The target is a nucleotidyltransferase domain protein from the Bacteroidota/Chlorobiota group.

Target sequence: MCLKQANKVKMSEETINKIRKFFKDKPVIKAYLFGSYARNQHDEKSDIDILVELDYSQKVGIEYIRMQIDLEELLNTKVDLVSAGGLSKYVKPYIDKDKVLIYERYN

Starting nanobody, numbered sequentially along the chain: QVQLQESGGGLVQPGGSLRLSCAASGFTFLINSERWYRQAPGEEREFVAFISVVNGYTNYADSVKGRFTISRDNGKNTLYLQMNSLKPEDTAVYFCVAKDFLGRFSWGQGTQVTVSS

A model of the two together, with the target as the first chain:
Amino acid sequence: MCLKQANKVKMSEETINKIRKFFKDKPVIKAYLFGSYARNQHDEKSDIDILVELDYSQKVGIEYIRMQIDLEELLNTKVDLVSAGGLSKYVKPYIDKDKVLIYERYN
Amino acid sequence: QVQLQESGGGLVQPGGSLRLSCAASGFTFLINSERWYRQAPGEEREFVAFISVVNGYTNYADSVKGRFTISRDNGKNTLYLQMNSLKPEDTAVYFCVAKDFLGRFSWGQGTQVTVSS
């Protein structure tokens, strides 16, 4: 299922679908793009910034770090993976302004 | 905005060690991740090491893996690069780089590292 906000990001549909498939078996409820990719201001050296809402009803532990490693391998570029629960109240407004939903469990 | 100041460069013999520092100031709470890049004369800037400020994940270029260690002192807003087993091919200007949560990059001025007998 392609979410409305995902169409505002100029990342390829193939890449977005790779990310969606990746998260299906992870302790992730929602994932968003933010940063330069969400604003269509990225270049070939830009990191991909991903915000995740984690499912803490499961064991998350080291899975969070492993997701970042595996995403970098999957996407062949640097990935900044940030958990929503780990955001400071001072940072959250900056991310919320730009974020674009790309994955939601059960959608 | 974030300002970055590198220090700790210098002349060192092959096989030696050096520790670079990068002090961050300004709106440092916005820093998402930090990196070290290097540039030898006549070459493009080359990725060296990465650290996430949020989760501590680190990554290294293959050429430095096992010899260099990136770390951060969050209390001092200071990034470090510990360089061991230095080789002449490590000679370069080293830059620290910060990326904020808006995706903006801030670069330091660079510090020269020279590995020579």

All structures and effects on binding described here come from computation rather than measurement.

## Position 99 in CDR3

Swapping K to V at position 99 is predicted to destabilize the complex. In the starting nanobody, K99 forms salt bridges with the target's acidic D47, D49 and D80, whereas the variant cannot be placed reliably. Valine is probably too short and too nonpolar to engage these carboxylates. The starting design remains the current lead.

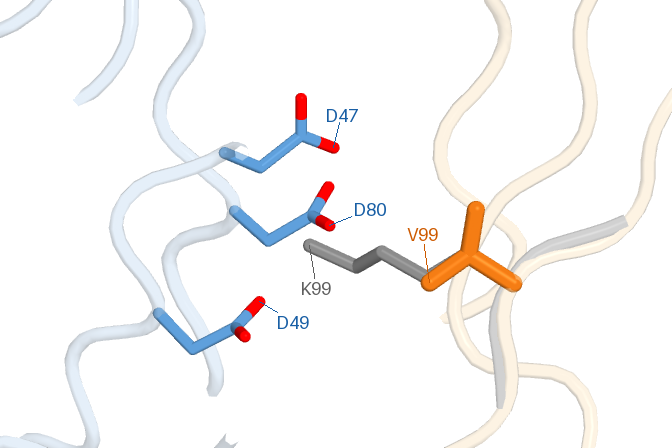
K to V at position 99, overlaid on the earlier pose near D47, D49 and D80, with the old side chain gray, the new one orange and target residues blue. The close-ups each come from a single predicted structure, whose polar contacts are dashed; the text counts only contacts that most of the models share.

## Position 57 in CDR2

The swap of Y to T at position 57 is computed to be unfavorable and is dropped. The binder's Y57 lies against the target's helical I65, Q68, I69 and E72 and hydrogen bonds to E72. With threonine the binding mode becomes uncertain, plausibly because so small a side chain cannot span this surface.

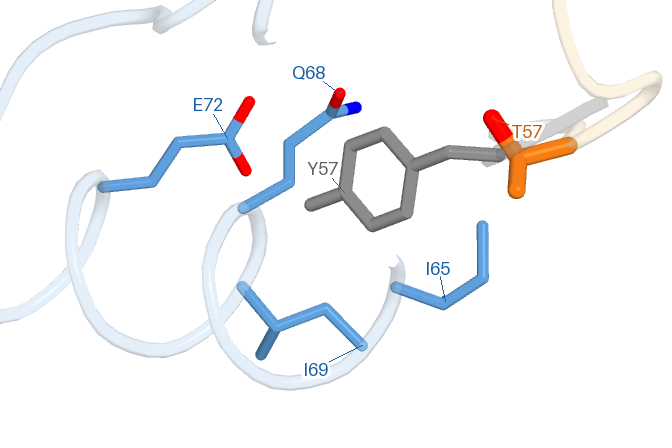
Y to T at position 57, beside target I65, Q68, I69 and E72.

## Position 29 in CDR1

Changing F to Y at position 29 leaves predicted stability about the same. Either ring rests against the target's loop residue Y90, and the added hydroxyl finds no evident partner. The current lead keeps F29.

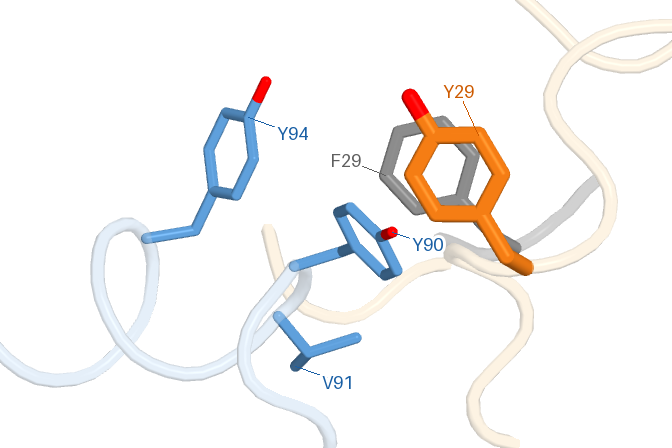
F to Y at position 29, with target Y90, V91 and Y94.

## Positions 35 and 99

With R to Q at position 35 and K to H at position 99, the nanobody is less likely to bind, by the model. R35 in CDR1 forms a salt bridge with the target's D47, part of the acidic cluster that K99 engages. The variant has no dependable pose. Shorter, largely neutral side chains may serve this cluster poorly, although the two effects cannot be separated. Neither swap is kept.

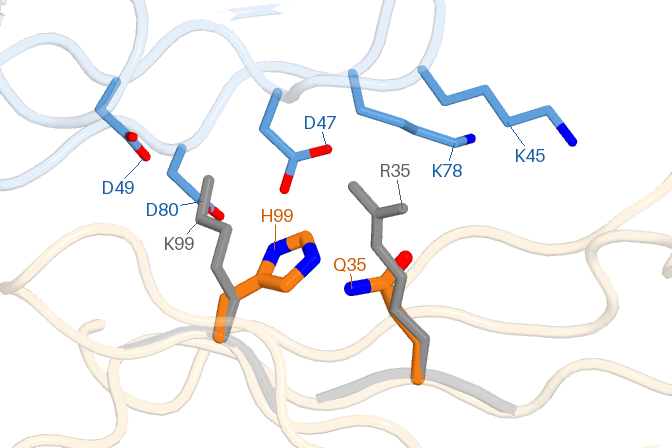
R to Q at position 35 and K to H at position 99, overlaid on the earlier pose near target D47, D49 and D80.

## Position 101 in CDR3

Replacing F with Y at position 101 is computed to be roughly neutral. Both rings contact the hydrophobic patch formed by the target's F34, V82, V91 and I95, though the binder's F50 loses its contact with target D80 in the variant. The patch seems to tolerate a hydroxyl without rewarding it, and F101 stays.

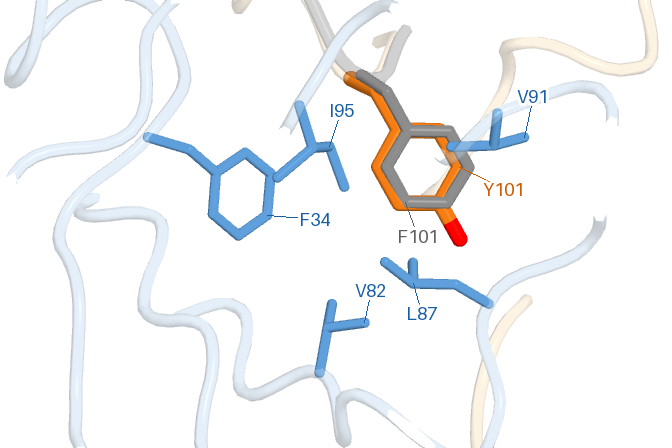
F to Y at position 101, among target F34, V82, L87, V91 and I95.

## Position 57 in CDR2

The model makes binding less likely after a swap of Y to R at position 57. Arginine could in principle pair with the target's E72, but no clear binding arrangement emerges. As with threonine, the likely loss is the tyrosine ring against target I65 and I69, for which length and charge appear to be no substitute. Y57 is retained.

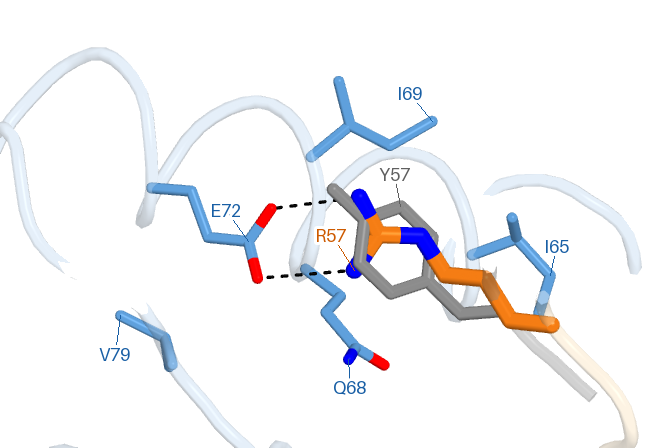
Y to R at position 57, near target I65, Q68, I69 and E72.

## Position 30 in CDR1

Swapping L to V at position 30 is predicted to destabilize the complex. The binder's L30 leans on the target's helical Y94, while the variant's placement is uncertain. Valine is also hydrophobic but shorter, which suggests that reach matters here. The current lead is unchanged.

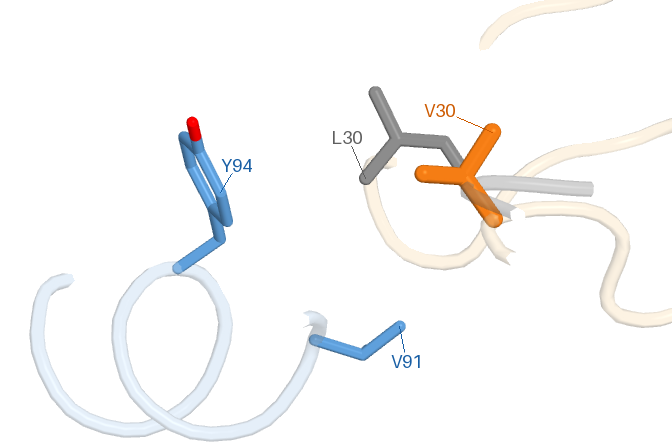
L to V at position 30, beside target V91 and Y94.

## Position 50 in CDR2

The swap of F to Y at position 50 is computed to be strongly favorable. F50 only rests against the target's D80, whereas Y50 hydrogen bonds to both D80 and Q68. The added hydroxyl thus links a target strand to a helix, probably satisfying polar groups that a bare ring cannot. This variant becomes the current lead.

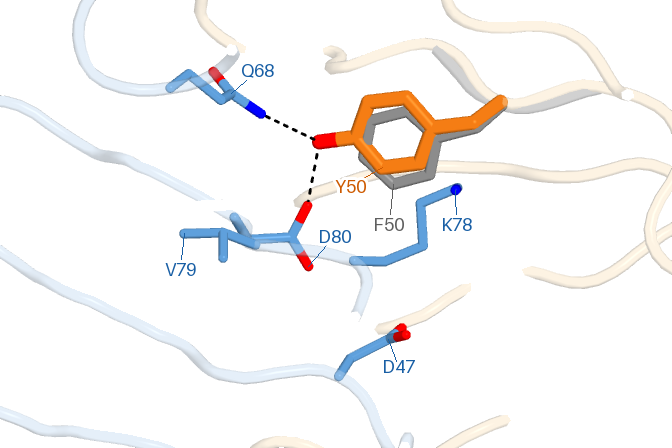
F to Y at position 50, with target Q68, K78 and D80.

## Position 59 in CDR2

Predicted stability hardly changes with N to D at position 59. The binder's N59 only grazes the target's E72 and K78. Aspartate forms a salt bridge with K78, and the binder's Y50 also comes into contact with that lysine, but the new negative charge lies close to E72. Attraction and repulsion may cancel, and the swap is not adopted.

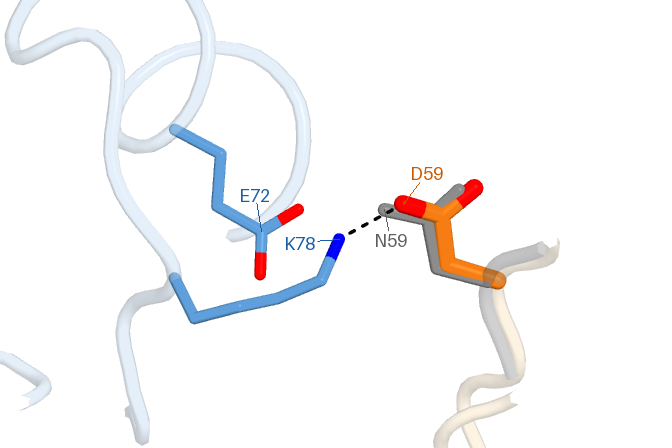
N to D at position 59, near target E72 and K78.

## Positions 33 and 104

Combining S to Y at position 33 with R to D at position 104 is predicted to destabilize the complex severely. S33 in CDR1 hydrogen bonds to the target's D80, while R104 in CDR3 has no consistent contact. The variant cannot be docked with confidence. Tyrosine may crowd a site suited to serine, but the charge reversal could also contribute. Both swaps are discarded.

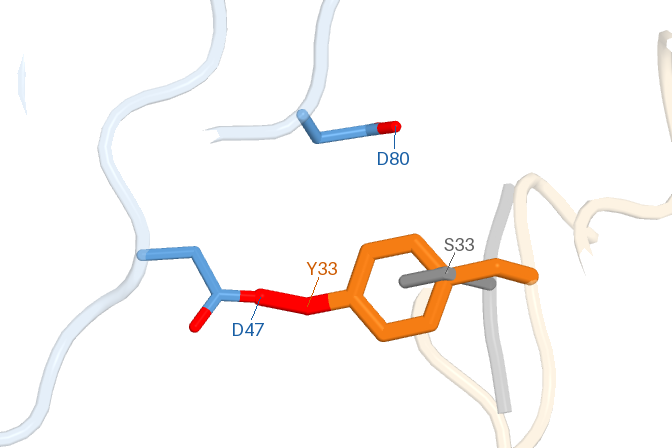
S to Y at position 33, with target D47 and D80.

## Position 55 in CDR2

With N to L at position 55, binding is much less likely, by the model. The binder's N55 sits against the target's Y64 and I65 and hydrogen bonds to Q68. Leucine is similar in size but has no polar side-chain group, which may explain why the variant finds no convincing pose. N55 stays.

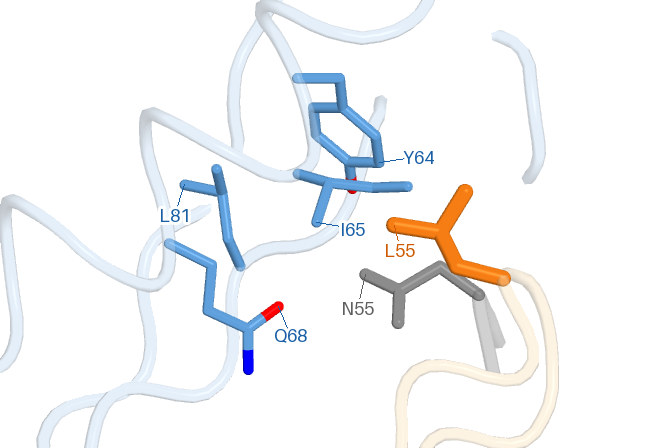
N to L at position 55, near target Y64, I65, Q68 and L81.

## Position 55 in CDR2

Changing N to R at position 55 is computed to be highly unfavorable. Arginine still touches the target's Y64 and hydrogen bonds to Q68, but loses I65. Elsewhere, the binder's Y57 also loses I65 and its N32 loses D80, although F101 gains target L87. A hydrogen bond to Q68 is apparently not enough, and the longer side chain may disturb the surrounding fit. The swap is dropped.

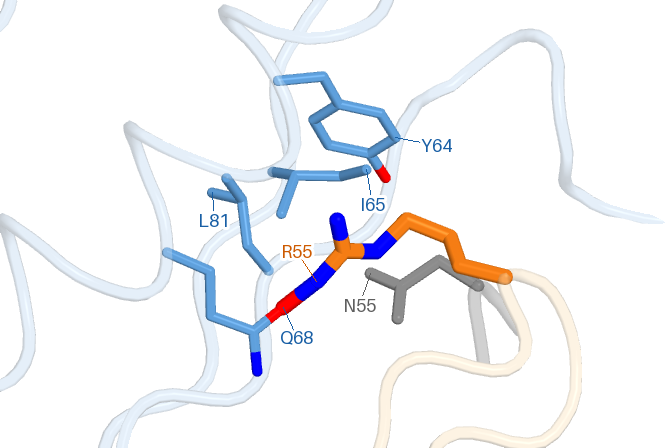
N to R at position 55, beside target Y64, I65, Q68 and L81.

## Positions 55 and 101

A variant with N to I at position 55 and F to V at position 101 is far less likely to bind, by the model. Its pose is unresolved. Isoleucine lacks the amide that bonds to the target's Q68, and valine offers much less surface to the patch around target F34 and V82. Either could be responsible, and neither is carried forward.

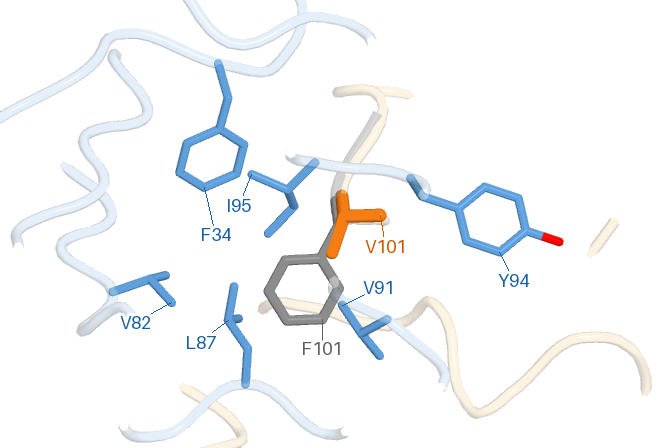
F to V at position 101, among target F34, V82, V91 and I95.

## Positions 29 and 101

Together, F to L at position 29 and F to L at position 101 are predicted to destabilize the complex greatly. The swaps remove the rings that meet the target's Y90 and its hydrophobic patch, respectively, and no reliable complex is obtained. Hydrophobicity alone seems insufficient at one or both sites, so the current lead keeps both phenylalanines.

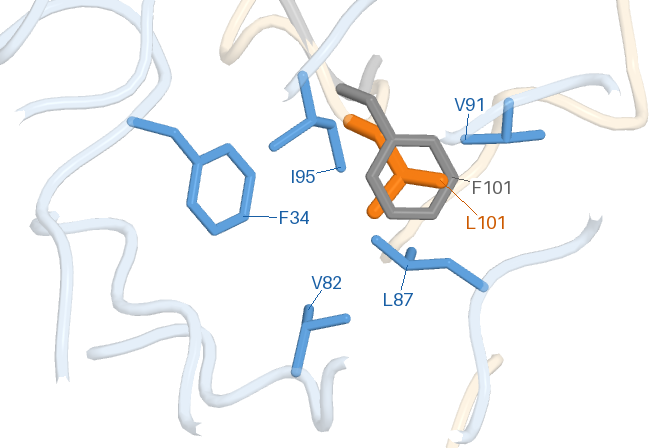
F to L at position 101, with target F34, V82, V91 and I95.

## Position 50 in CDR2

The swap of Y to I at position 50 is computed to be very unfavorable. Isoleucine cannot make the hydrogen bonds from Y50 to the target's Q68 and D80, and the binding mode becomes indeterminate. Taken with the phenylalanine result, this suggests a need for a hydroxyl held at the length of a ring. Y50 remains.

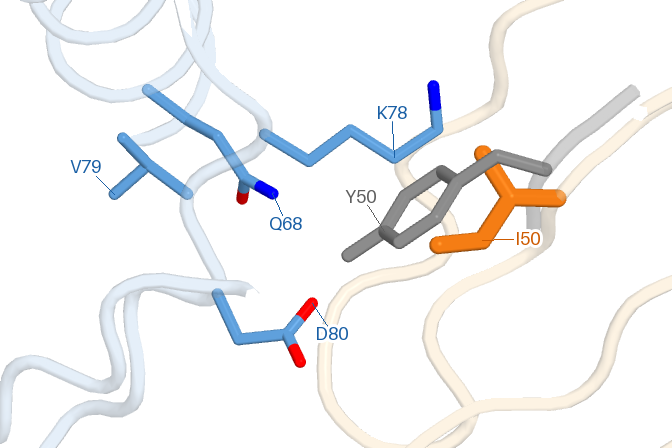
Y to I at position 50, near target Q68, K78 and D80.

## Positions 57 and 104

The model finds binding much less likely with Y to W at position 57 and R to Q at position 104. No trustworthy pose results. Tryptophan is aromatic but bulkier, and lacks the hydroxyl that can bond to the target's E72. R104 has no steady contact to lose, yet it is never changed alone, so its role stays open. Both swaps are set aside.

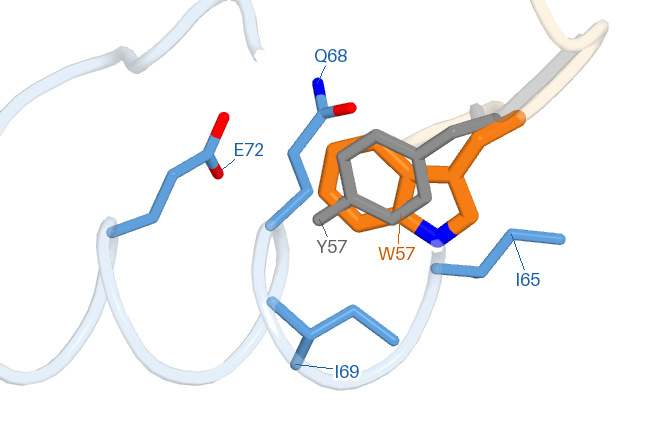
Y to W at position 57, beside target I65, Q68, I69 and E72.

## Position 32 in CDR1

Swapping N to L at position 32 is predicted to stabilize the complex. Asparagine touches only the target's D80, while leucine keeps that contact and reaches F34. The binder's F101 also gains contact with target L87. Leucine probably extends the nonpolar packing at the edge of the hydrophobic patch, and this variant becomes the current lead.

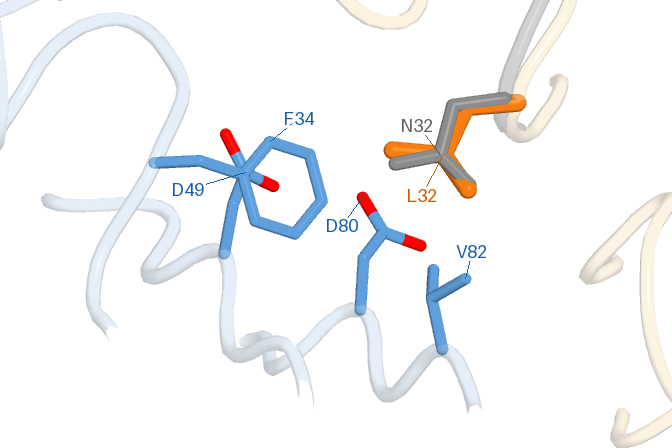
N to L at position 32, with target F34, D49, D80 and V82.

## Positions 30 and 99

The combination of L to F at position 30 and K to Y at position 99 is computed to be favorable. F30 keeps contact with the target's Y94 and adds V91. Y99 gives up the lysine's salt bridges, instead lying against target D47, D49 and D80 and hydrogen bonding to D49 and the backbone of D47.

Elsewhere, the binder's R35 loses a salt bridge to D80, Y50 loses its packing on D80 while keeping the hydrogen bond, and L102 loses target Y94. Neither swap can be credited alone, but a positive charge at position 99 appears dispensable in this setting. Both are carried forward.

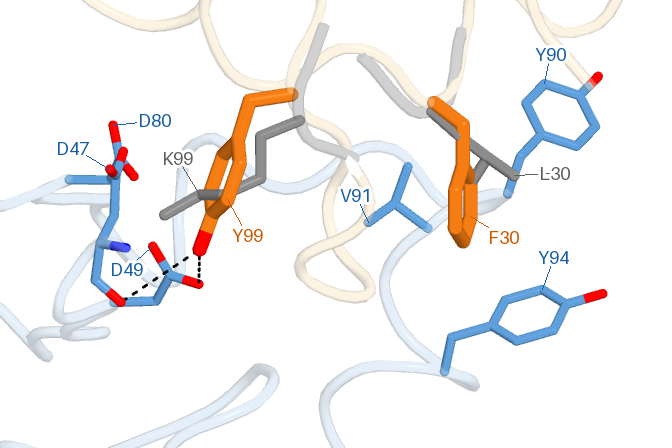
L to F at position 30 and K to Y at position 99, with target V91, Y94, D47, D49 and D80.

## What the predictions favor

The best design overall carries F30, L32, Y50 and Y99. It has a confidently modelled interface and is predicted to bind far better than the starting nanobody.

Final sequence: QVQLQESGGGLVQPGGSLRLSCAASGFTFFILSERWYRQAPGEEREFVAYISVVNGYTNYADSVKGRFTISRDNGKNTLYLQMNSLKPEDTAVYFCVAYDFLGRFSWGQGTQVTVSS

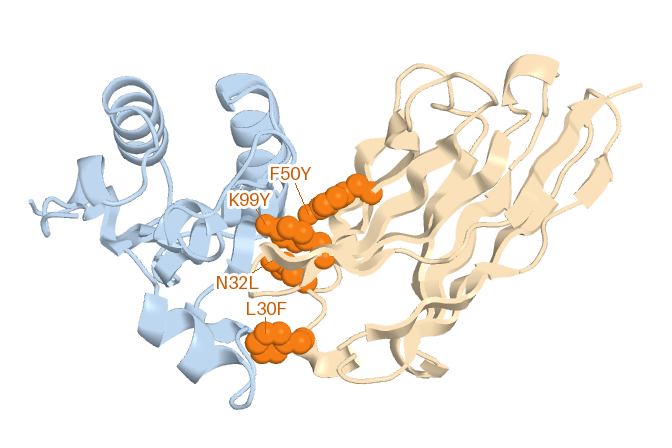
The final complex, with the target pale blue, the binder pale orange and the side chains that differ from the start as orange spheres.

Against the target's nonpolar surface, the predictions favor substantial hydrophobic side chains: F or Y at binder position 101 for the patch around F34 and V82, L at 32 beside F34, F or Y at 29 against Y90, and L or F at 30 against Y94. Along the helix bearing Q68, they favor precisely sized hydrogen bonders, namely Y50, N55 and Y57, with Y50 giving the largest predicted gain. The target's acidic D47, D49 and D80 are met by the binder's S33, R35 and a long polar side chain at 99, either lysine or, alongside F30, tyrosine.

The predictions argue against valine at 30 or 99, nonpolar residues at 50 or 55, arginine at 55 and replacement of Y57. Variants with an aliphatic residue at 101, a bulky one at 33 or a changed R104 also fare poorly, though only paired swaps support those cautions. Added charge offers no predicted gain at 59, where the target's K78 and E72 lie close by with opposite signs.